How does a small helical protein grip a site made mostly of loops, where greasy side chains lie among arginines and exposed backbone groups? The greasy parts need covering, while polar groups that lose their water need new partners. Bacterial D-xylose 1-dehydrogenase poses this problem to a 75-residue minibinder. All structures and outcomes here are computed predictions, untested by experiment.

Target: MELKGKTVLVTGASRGLGRACAIAFAKSGAQIVGTGRDASALAETAAALEALGAQFQLAEIDVTDEAEVIGLVQSLDRIDVLVNNAGIARVAPLLDCSTDEVREIFNINVLGAFIVMREAARKMADQGAGDIINIASDGALRGLPRMSAYAASKHALLGLSRSARLELRPLGIRVLCVCPGAINTTILGEGVEGAINSESLAQLIVRLTEAHRDLVCSELLVQSADLGMAM

Starting binder: MTYREVAEKLKAMNPEERIAFVKELQKEVEKRIEEGPDPDAYIPANELLFYLEQKLKNPEEGDKAIEKMLEKYSR

The two are predicted to dock like this:
Amino acid sequence: MELKGKTVLVTGASRGLGRACAIAFAKSGAQIVGTGRDASALAETAAALEALGAQFQLAEIDVTDEAEVIGLVQSLDRIDVLVNNAGIARVAPLLDCSTDEVREIFNINVLGAFIVMREAARKMADQGAGDIINIASDGALRGLPRMSAYAASKHALLGLSRSARLELRPLGIRVLCVCPGAINTTILGEGVEGAINSESLAQLIVRLTEAHRDLVCSELLVQSADLGMAM
Amino acid sequence: MTYREVAEKLKAMNPEERIAFVKELQKEVEKRIEEGPDPDAYIPANELLFYLEQKLKNPEEGDKAIEKMLEKYSR
């Protein structure tokens, strides 16, 4: 789709890939609606968007609060693109992982993503068009030692994406699932050679939405070539 | 710290020091995964450190694992 004058909703826009997506879509002339839970980090995203001269609004939203999500979506005239990116990660060996940790991860990465996708899709169904981009992980496609609940939540998001894709296509809605991976040559510190950076991935996501609507890029696994240590 | 620098430090350590060092790095990587903006960026480090933790339990297997790292990250 042509993005100039379109409305892009980005969850988890306060930092990382979500911030990078907000910026990349703004550079394409889109109006940005961004959400996050950290007001000071959202203010940093606001400053970046202001520097671009972008049209935007940012809201402190908990994606697990259904009423907040409904209220935000109902306040919008349209949603052309959803970047469904809000999520958390936790590290706990299986034998030490509490059920409270599993609940927390699933509430945000699965239930929150579902609520946002459903409400955006309701708006898009009335429009007869839209793109939903669910941000999973390469952990949606494989196991991760010490991160089983995170990997399980991303597998679940992939499952939701696959089902939603079938139901929403007749309504003119594309559902894409992006599974980012990474290589790092640096364990601690800055500057990672060969890593997928958030700006490059955000630019790719913009290009996927710009693809002609007769094409569907349903699932995209983005991995670095240096996964040899993941045995 | 790079993966090569980690391997070089481990090579210079005795088996008990190696285990302690890997556990210390695991805590720092966990913090970056849980608190940082891009948790997926550190998943490979989490996997490597889990692999090392397993291999370092046996000093001979630990030496082989360290040598594999030095060869892989030889730049």
């Amino acid at each position: 789709m042509e993005l100039k004058g379109k409305t892009v909703l980005v969850t988890g826009a306060s930092r990382g890939l979500g911030r990078a997506c907000a910026i990349a879509f703004a550079k394409s002339g889109a109006q940005i609606v961004g959400t996050g839970r950290d007001a000071s980090a959202l203010a940093e995203t606001a400053a970046a968007l202001e520097a671009l001269g972008a049209q935007f609004q940012l809201a402190e939203i908990d994606v697990t609060d259904e009423a907040e999500v409904i209220g935000l979506v109902q306040s919008l005239d349209r949603i052309d693109v959803l970047v469904n990116n809000a999520g958390i990660a936790r590290v706990a060996p299986l034998l030490d992982c509490s059920t409270d940790e599993v609940r927390e991860i699933f509430n945000i990465n699965v239930l929150g993503a579902f609520i946002v996708m459903r409400e955006a899709a309701r708006k898009m169904a009335d429009q007869g068009a839209g793109d939903i981009i669910n941000i999973a992980s390469d952990g949606a496609l494989r196991g991760l030692p010490r991160m089983s609940a995170y990997a399980a939540s991303k597998h679940a998001l992939l499952g939701l994406s696959r089902s939603a894709r079938l139901e929403l296509r007749p309504l003119g809605i594309r559902v894409l699932c992006v599974c980012p991976g990474a290589i790092n040559t640096t364990i601690l510190g800055e500057g990672v050679e060969g890593a997928i950076n958030s700006e490059s991935l955000a630019q790719l996501i913009v290009r996927l939405t710009e693809a002609h609507r007769d094409l569907v890029c349903s699932e995209l696994l983005v991995q670095s070539a240096d996964l040899g240590m993941a045995m | 710290m790079t993966y090569r620098e980690v391997a070089e430090k481990l090579k210079a350590m005795n088996p008990e020091e190696r285990i302690a060092f890997v556990k210390e790095l695991q805590k720092e990587v966990e913090k970056r995964i849980e608190e940082g903006p891009d948790p997926d960026a550190y998943i490979p480090a989490n996997e490597l450190l889990f692999y090392l933790e397993q291999k370092l339990k046996n000093p001979e297997e630990g030496d082989k694992a360290i040598e594999k790292m030095l060869e892989k990250y030889s730049r």

## Trial 1

Problem: What does F50N, replacing a ring with a small amide in helix 3, do?

Solution: It is predicted to weaken binding. F50 lies against target P145 and R146, whereas asparagine reaches only R146, suggesting that covering the proline matters.

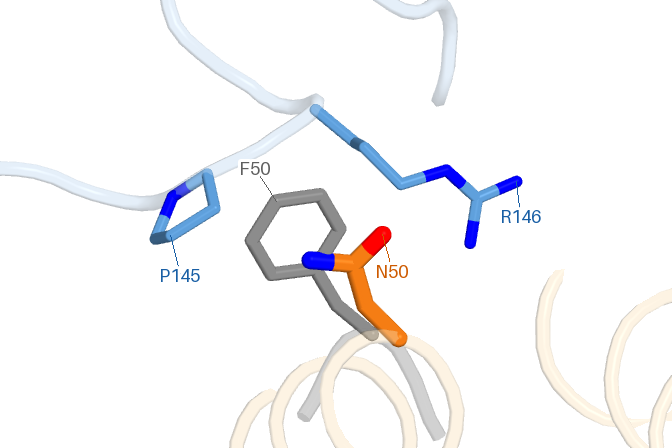
F50N beside target P145 and R146, with the old side chain gray, the new one orange and target residues blue. The close-ups each come from a single predicted structure, whose polar contacts are dashed; the text goes by what most predictions agree on, which may be fewer bonds.

## Trial 2

Problem: How does D38L+E47A+L49F, in helix 3 and the preceding loop, fare?

Solution: Computed binding drops sharply, and the binder cannot be placed reliably. Originally, D38 hydrogen-bonds to target S198, E47 forms a salt bridge with target R142, and L49 touches target I187. Losing both acids may be costly, but no edit is isolated.

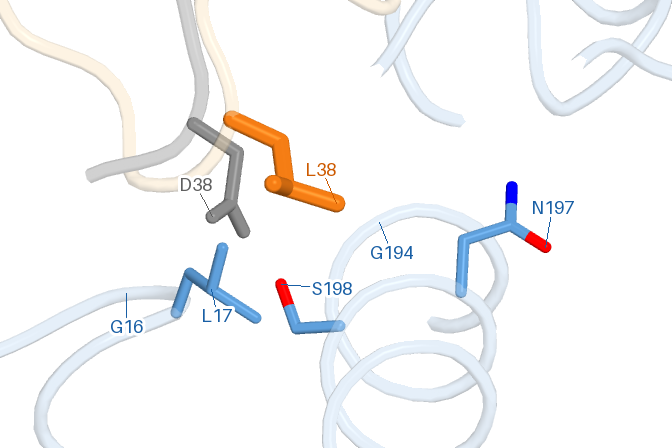
D38L with target G16, L17 and S198.

## Trial 3

Problem: What follows from E28D+A41G+L48F, in helices 2 and 3?

Solution: Computed binding goes down. F48 gains packing against target I187, M229 and M231, and D28 still meets target L188, but position 41 loses its backbone hydrogen bond to target N184. Glycine may also loosen the helix.

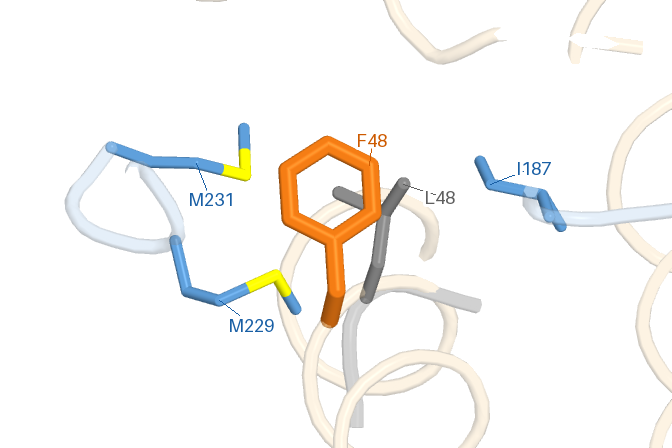
L48F with target I187, M229 and M231.

## Trial 4

Problem: Does E28S+E35R+F50H, in the same helices, help or hurt?

Solution: It is computed to be unfavorable. S28 keeps target L188, R35 still only grazes target R15, and H50 keeps target P145 and R146. These contacts leave the decline unexplained.

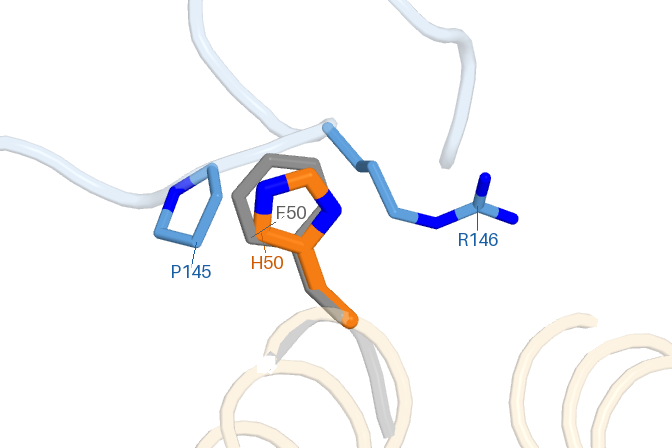
F50H with target P145 and R146.

## Trial 5

Problem: What happens when R75G removes the binder's last side chain?

Solution: Computed binding is essentially unchanged. Neither residue holds a steady contact with the target, and the starting binder remains the best design so far.

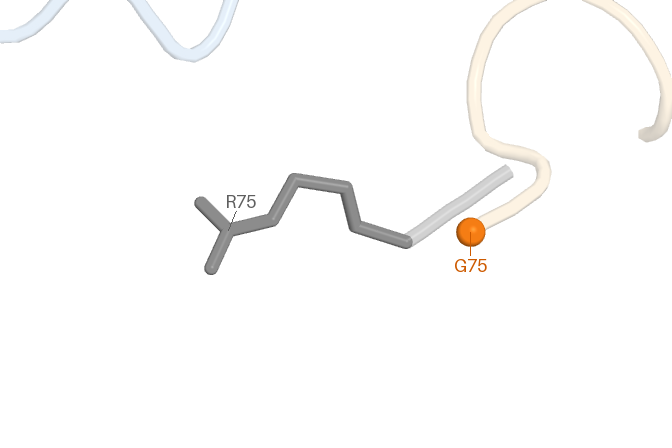
R75G, with the old binder laid onto the new pose and no target residue close enough to draw.

## Trial 6

Problem: How does R32F, trading charge for a ring in helix 2, turn out?

Solution: It is predicted to be tolerated, but is not kept. Phenylalanine preserves packing against target L188 and gives up a hydrogen bond to the target's G189 backbone, which therefore seems dispensable.

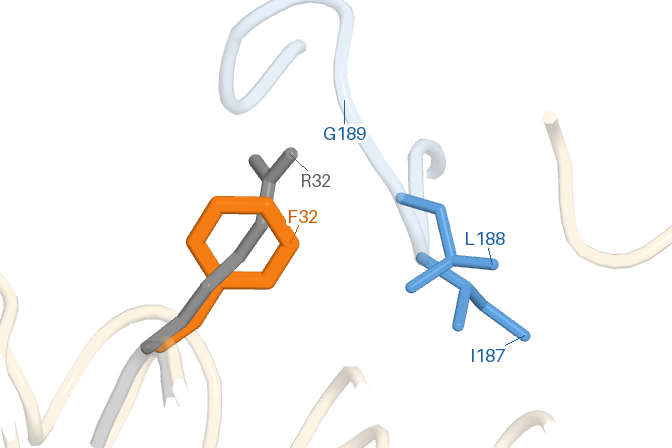
R32F with target I187, L188 and G189.

## Trial 7

Problem: What does A41D, adding an acid early in helix 3, do?

Solution: It is predicted to strengthen binding and is carried forward. Packing against target N184 replaces a backbone hydrogen bond to it, while binder M1 switches its backbone bond from target L188 to E190. Aspartate often stabilizes a helix's first turn, which may contribute.

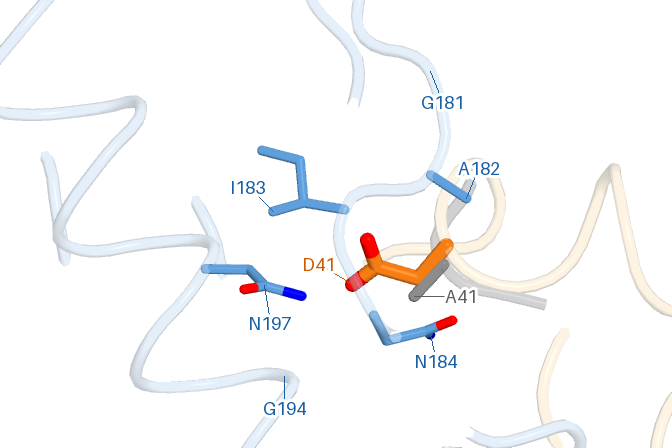
A41D with target A182, I183 and N184.

## Trial 8

Problem: Does T2Q, in the binder's opening loop, make a difference?

Solution: Computed binding stays level, so T2 remains. Threonine only brushes target T185 and T186, and glutamine only T186, so little seems at stake.

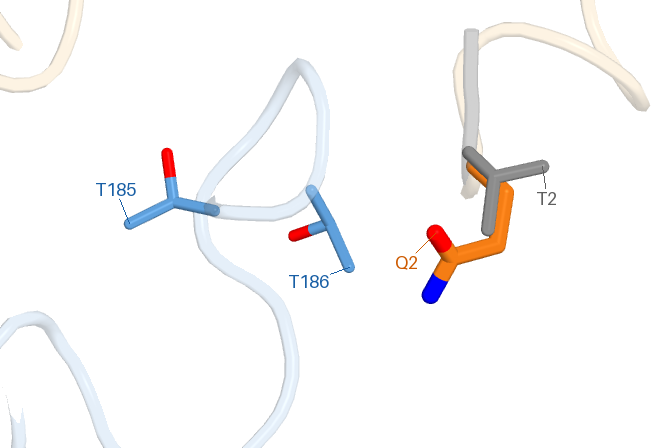
T2Q with target T185 and T186.

## Trial 9

Problem: What comes of shortening a helix 2 acid with E30D?

Solution: Computed binding goes up, making this the best design so far. Both acids touch target V91 and form a salt bridge with target R146. The contacts do not explain the gain, though a shorter chain may sacrifice less freedom on binding.

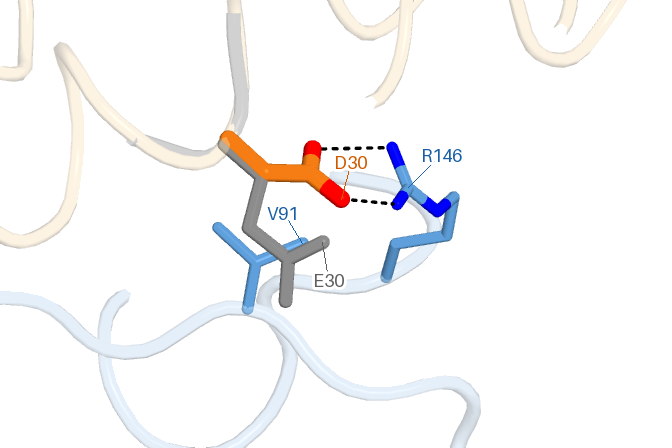
E30D with target V91 and R146.

## Trial 10

Problem: How does R32K, which keeps the positive charge, fare?

Solution: It is predicted to be neutral and is set aside. Arginine rests against target L188 and bonds to its backbone, while lysine scarcely reaches it, again suggesting an undemanding position.

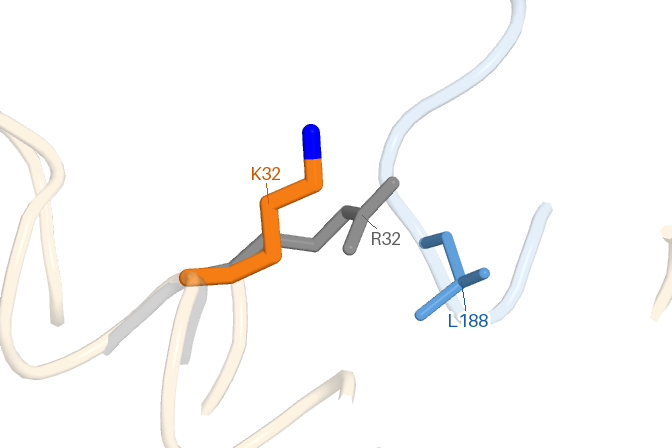
R32K with target L188.

## Trial 11

Problem: What does P44G+K57Q+Y73F, in helix 3 and the tail, do?

Solution: Computed binding hardly moves, and nothing is kept. Position 44 largely releases target A182, position 73 leaves target M229, and position 57 has no steady contact either way. New packing elsewhere, including binder I43 against target M147, may compensate.

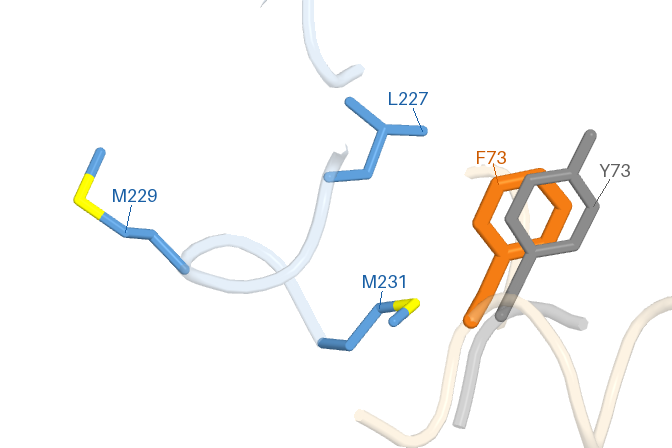
Y73F with target L227, M229 and M231.

## Trial 12

Problem: What is the effect of placing a charge in helix 3 with L48R?

Solution: It is predicted to be damaging. Leucine sits against target M231, whereas arginine merely skims target N184. Losing that nonpolar contact is a plausible cause.

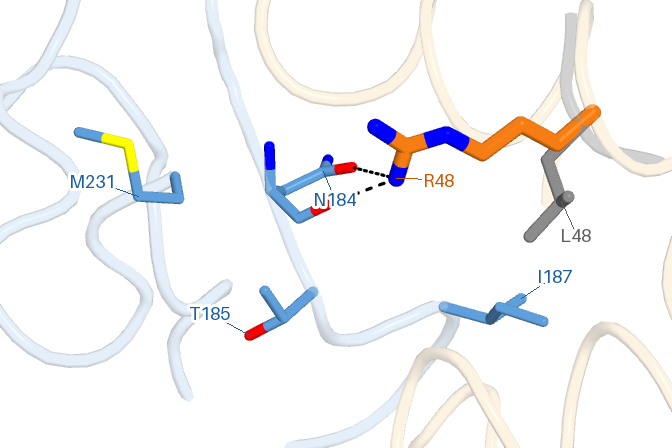
L48R with target N184 and M231.

## Trial 13

Problem: How does R32K+P44I+Y73F compare with the best design so far?

Solution: It is predicted to be advantageous, and all three edits are carried forward. I44 keeps target A182 and adds target L227, while K32 loosens from target L188 and F73 leaves target M229. Since R32K and Y73F appear in earlier neutral trials, isoleucine's added nonpolar contact is a plausible explanation, although P44I is never tested alone.

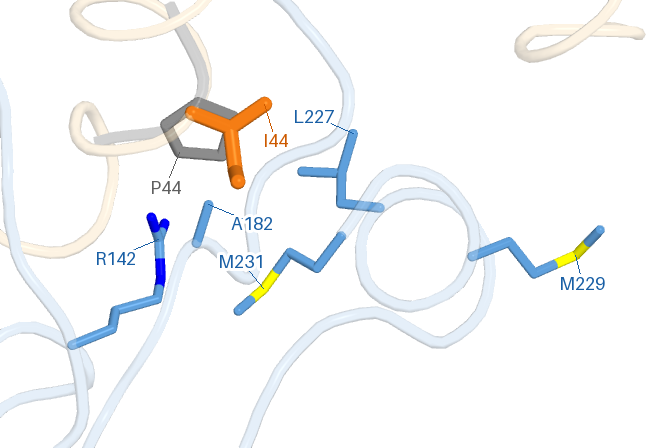
P44I with target A182 and L227.

## Trial 14

Problem: What results from E34D+I44L+A45L, in helices 2 and 3?

Solution: Computed binding falls steeply. D34 loses packing against target V91 but still bonds to its backbone. L44 retains target A182 and L227, and L45 retains target I187. Binder Y3 loses target T185 and T186, perhaps displaced by the bulkier L45, though the edits cannot be separated.

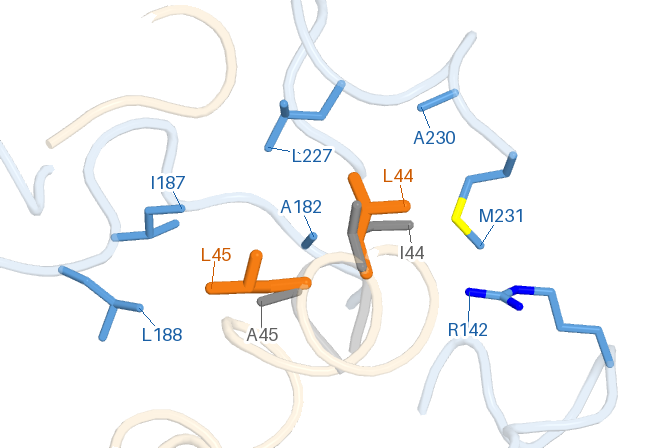
I44L+A45L with target A182, I187 and L227.

## Trial 15

Problem: Does E28Y, putting a ring on helix 2, help or hurt?

Solution: It is computed to be unfavorable. Tyrosine keeps target L188 and adds a hydrogen bond to the target's G189 backbone, but binder Y42 loses contact with both. The two tyrosines may compete for one patch.

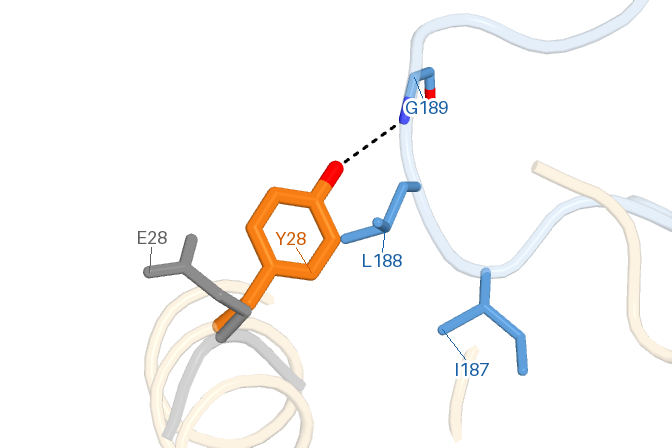
E28Y with target I187, L188 and G189.

## Trial 16

Problem: What happens when M1S shrinks the binder's first residue?

Solution: It is predicted to be tolerated, without gain, so M1 stays. Both residues bond to target I187 and E190 through their own backbone, which probably makes the side chain secondary.

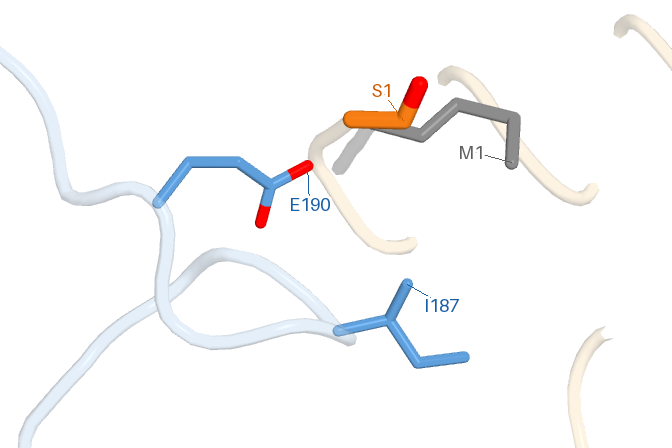
M1S with target I187 and E190.

## Trial 17

Problem: How does Y3V+Q26D+E28L, in helices 1 and 2, fare?

Solution: It is predicted to weaken binding greatly. Y3 spans target T185, T186, I187 and L227, while valine reaches only I187. D26 gains a salt bridge with target R146, and L28 keeps target L188. The lost aromatic coverage may outweigh the new bridge, but no edit is isolated.

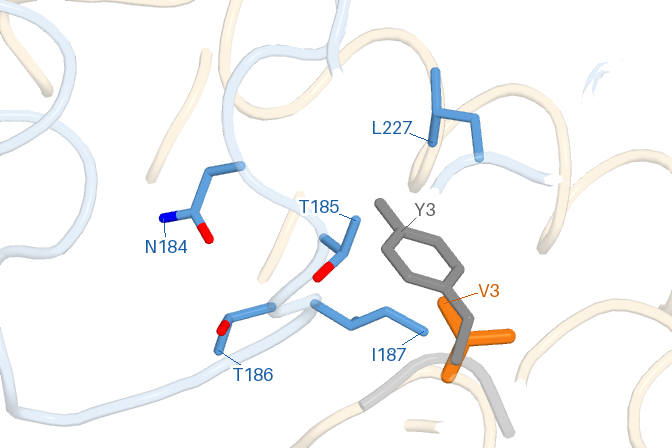
Y3V with target T185, T186, I187 and L227.

## What this target wants

The overall best design comes from trial 13 and carries E30D+R32K+A41D+P44I+Y73F. Its predicted binding is far better than the starting binder's, with a confidently modelled interface.

Final binder: MTYREVAEKLKAMNPEERIAFVKELQKEVDKKIEEGPDPDDYIIANELLFYLEQKLKNPEEGDKAIEKMLEKFSR

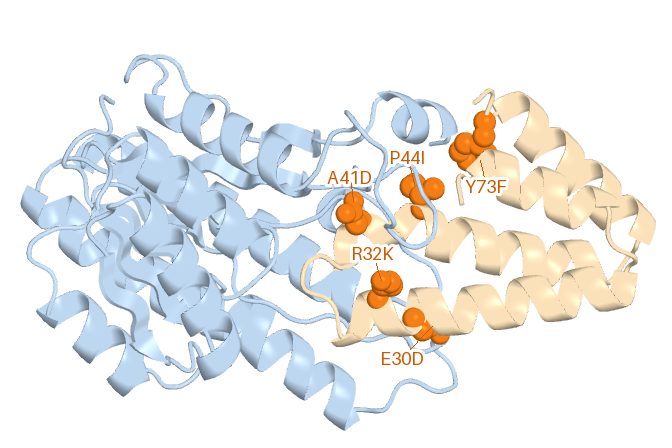
The final complex, with the target pale blue, the binder pale orange and side chains that differ from the start as orange spheres.

The predictions favor nonpolar cover for target I187 and L188, supplied by binder Y3, V6, L25, Y42, A45 and L49. They also favor phenylalanine at binder position 50 over target P145, leucine rather than arginine at 48, and probably isoleucine at 44, reaching target L227.

Acids carry much of the modelled polar interface: binder D30 pairs with target R146, binder E47 with target R142, and binder D40 bonds to target S137 and Y150. Aspartates at binder positions 30 and 41 have the clearest support, each from a single edit, whereas positions 1, 2, 32 and 75 tolerate the substitutions tried.

The predictions argue against tyrosine at binder position 28 and, less certainly because the edits come in groups, against shrinking Y3, enlarging A45 or removing the acids D38 and E47. They favor adding a contact only where the neighboring packing survives.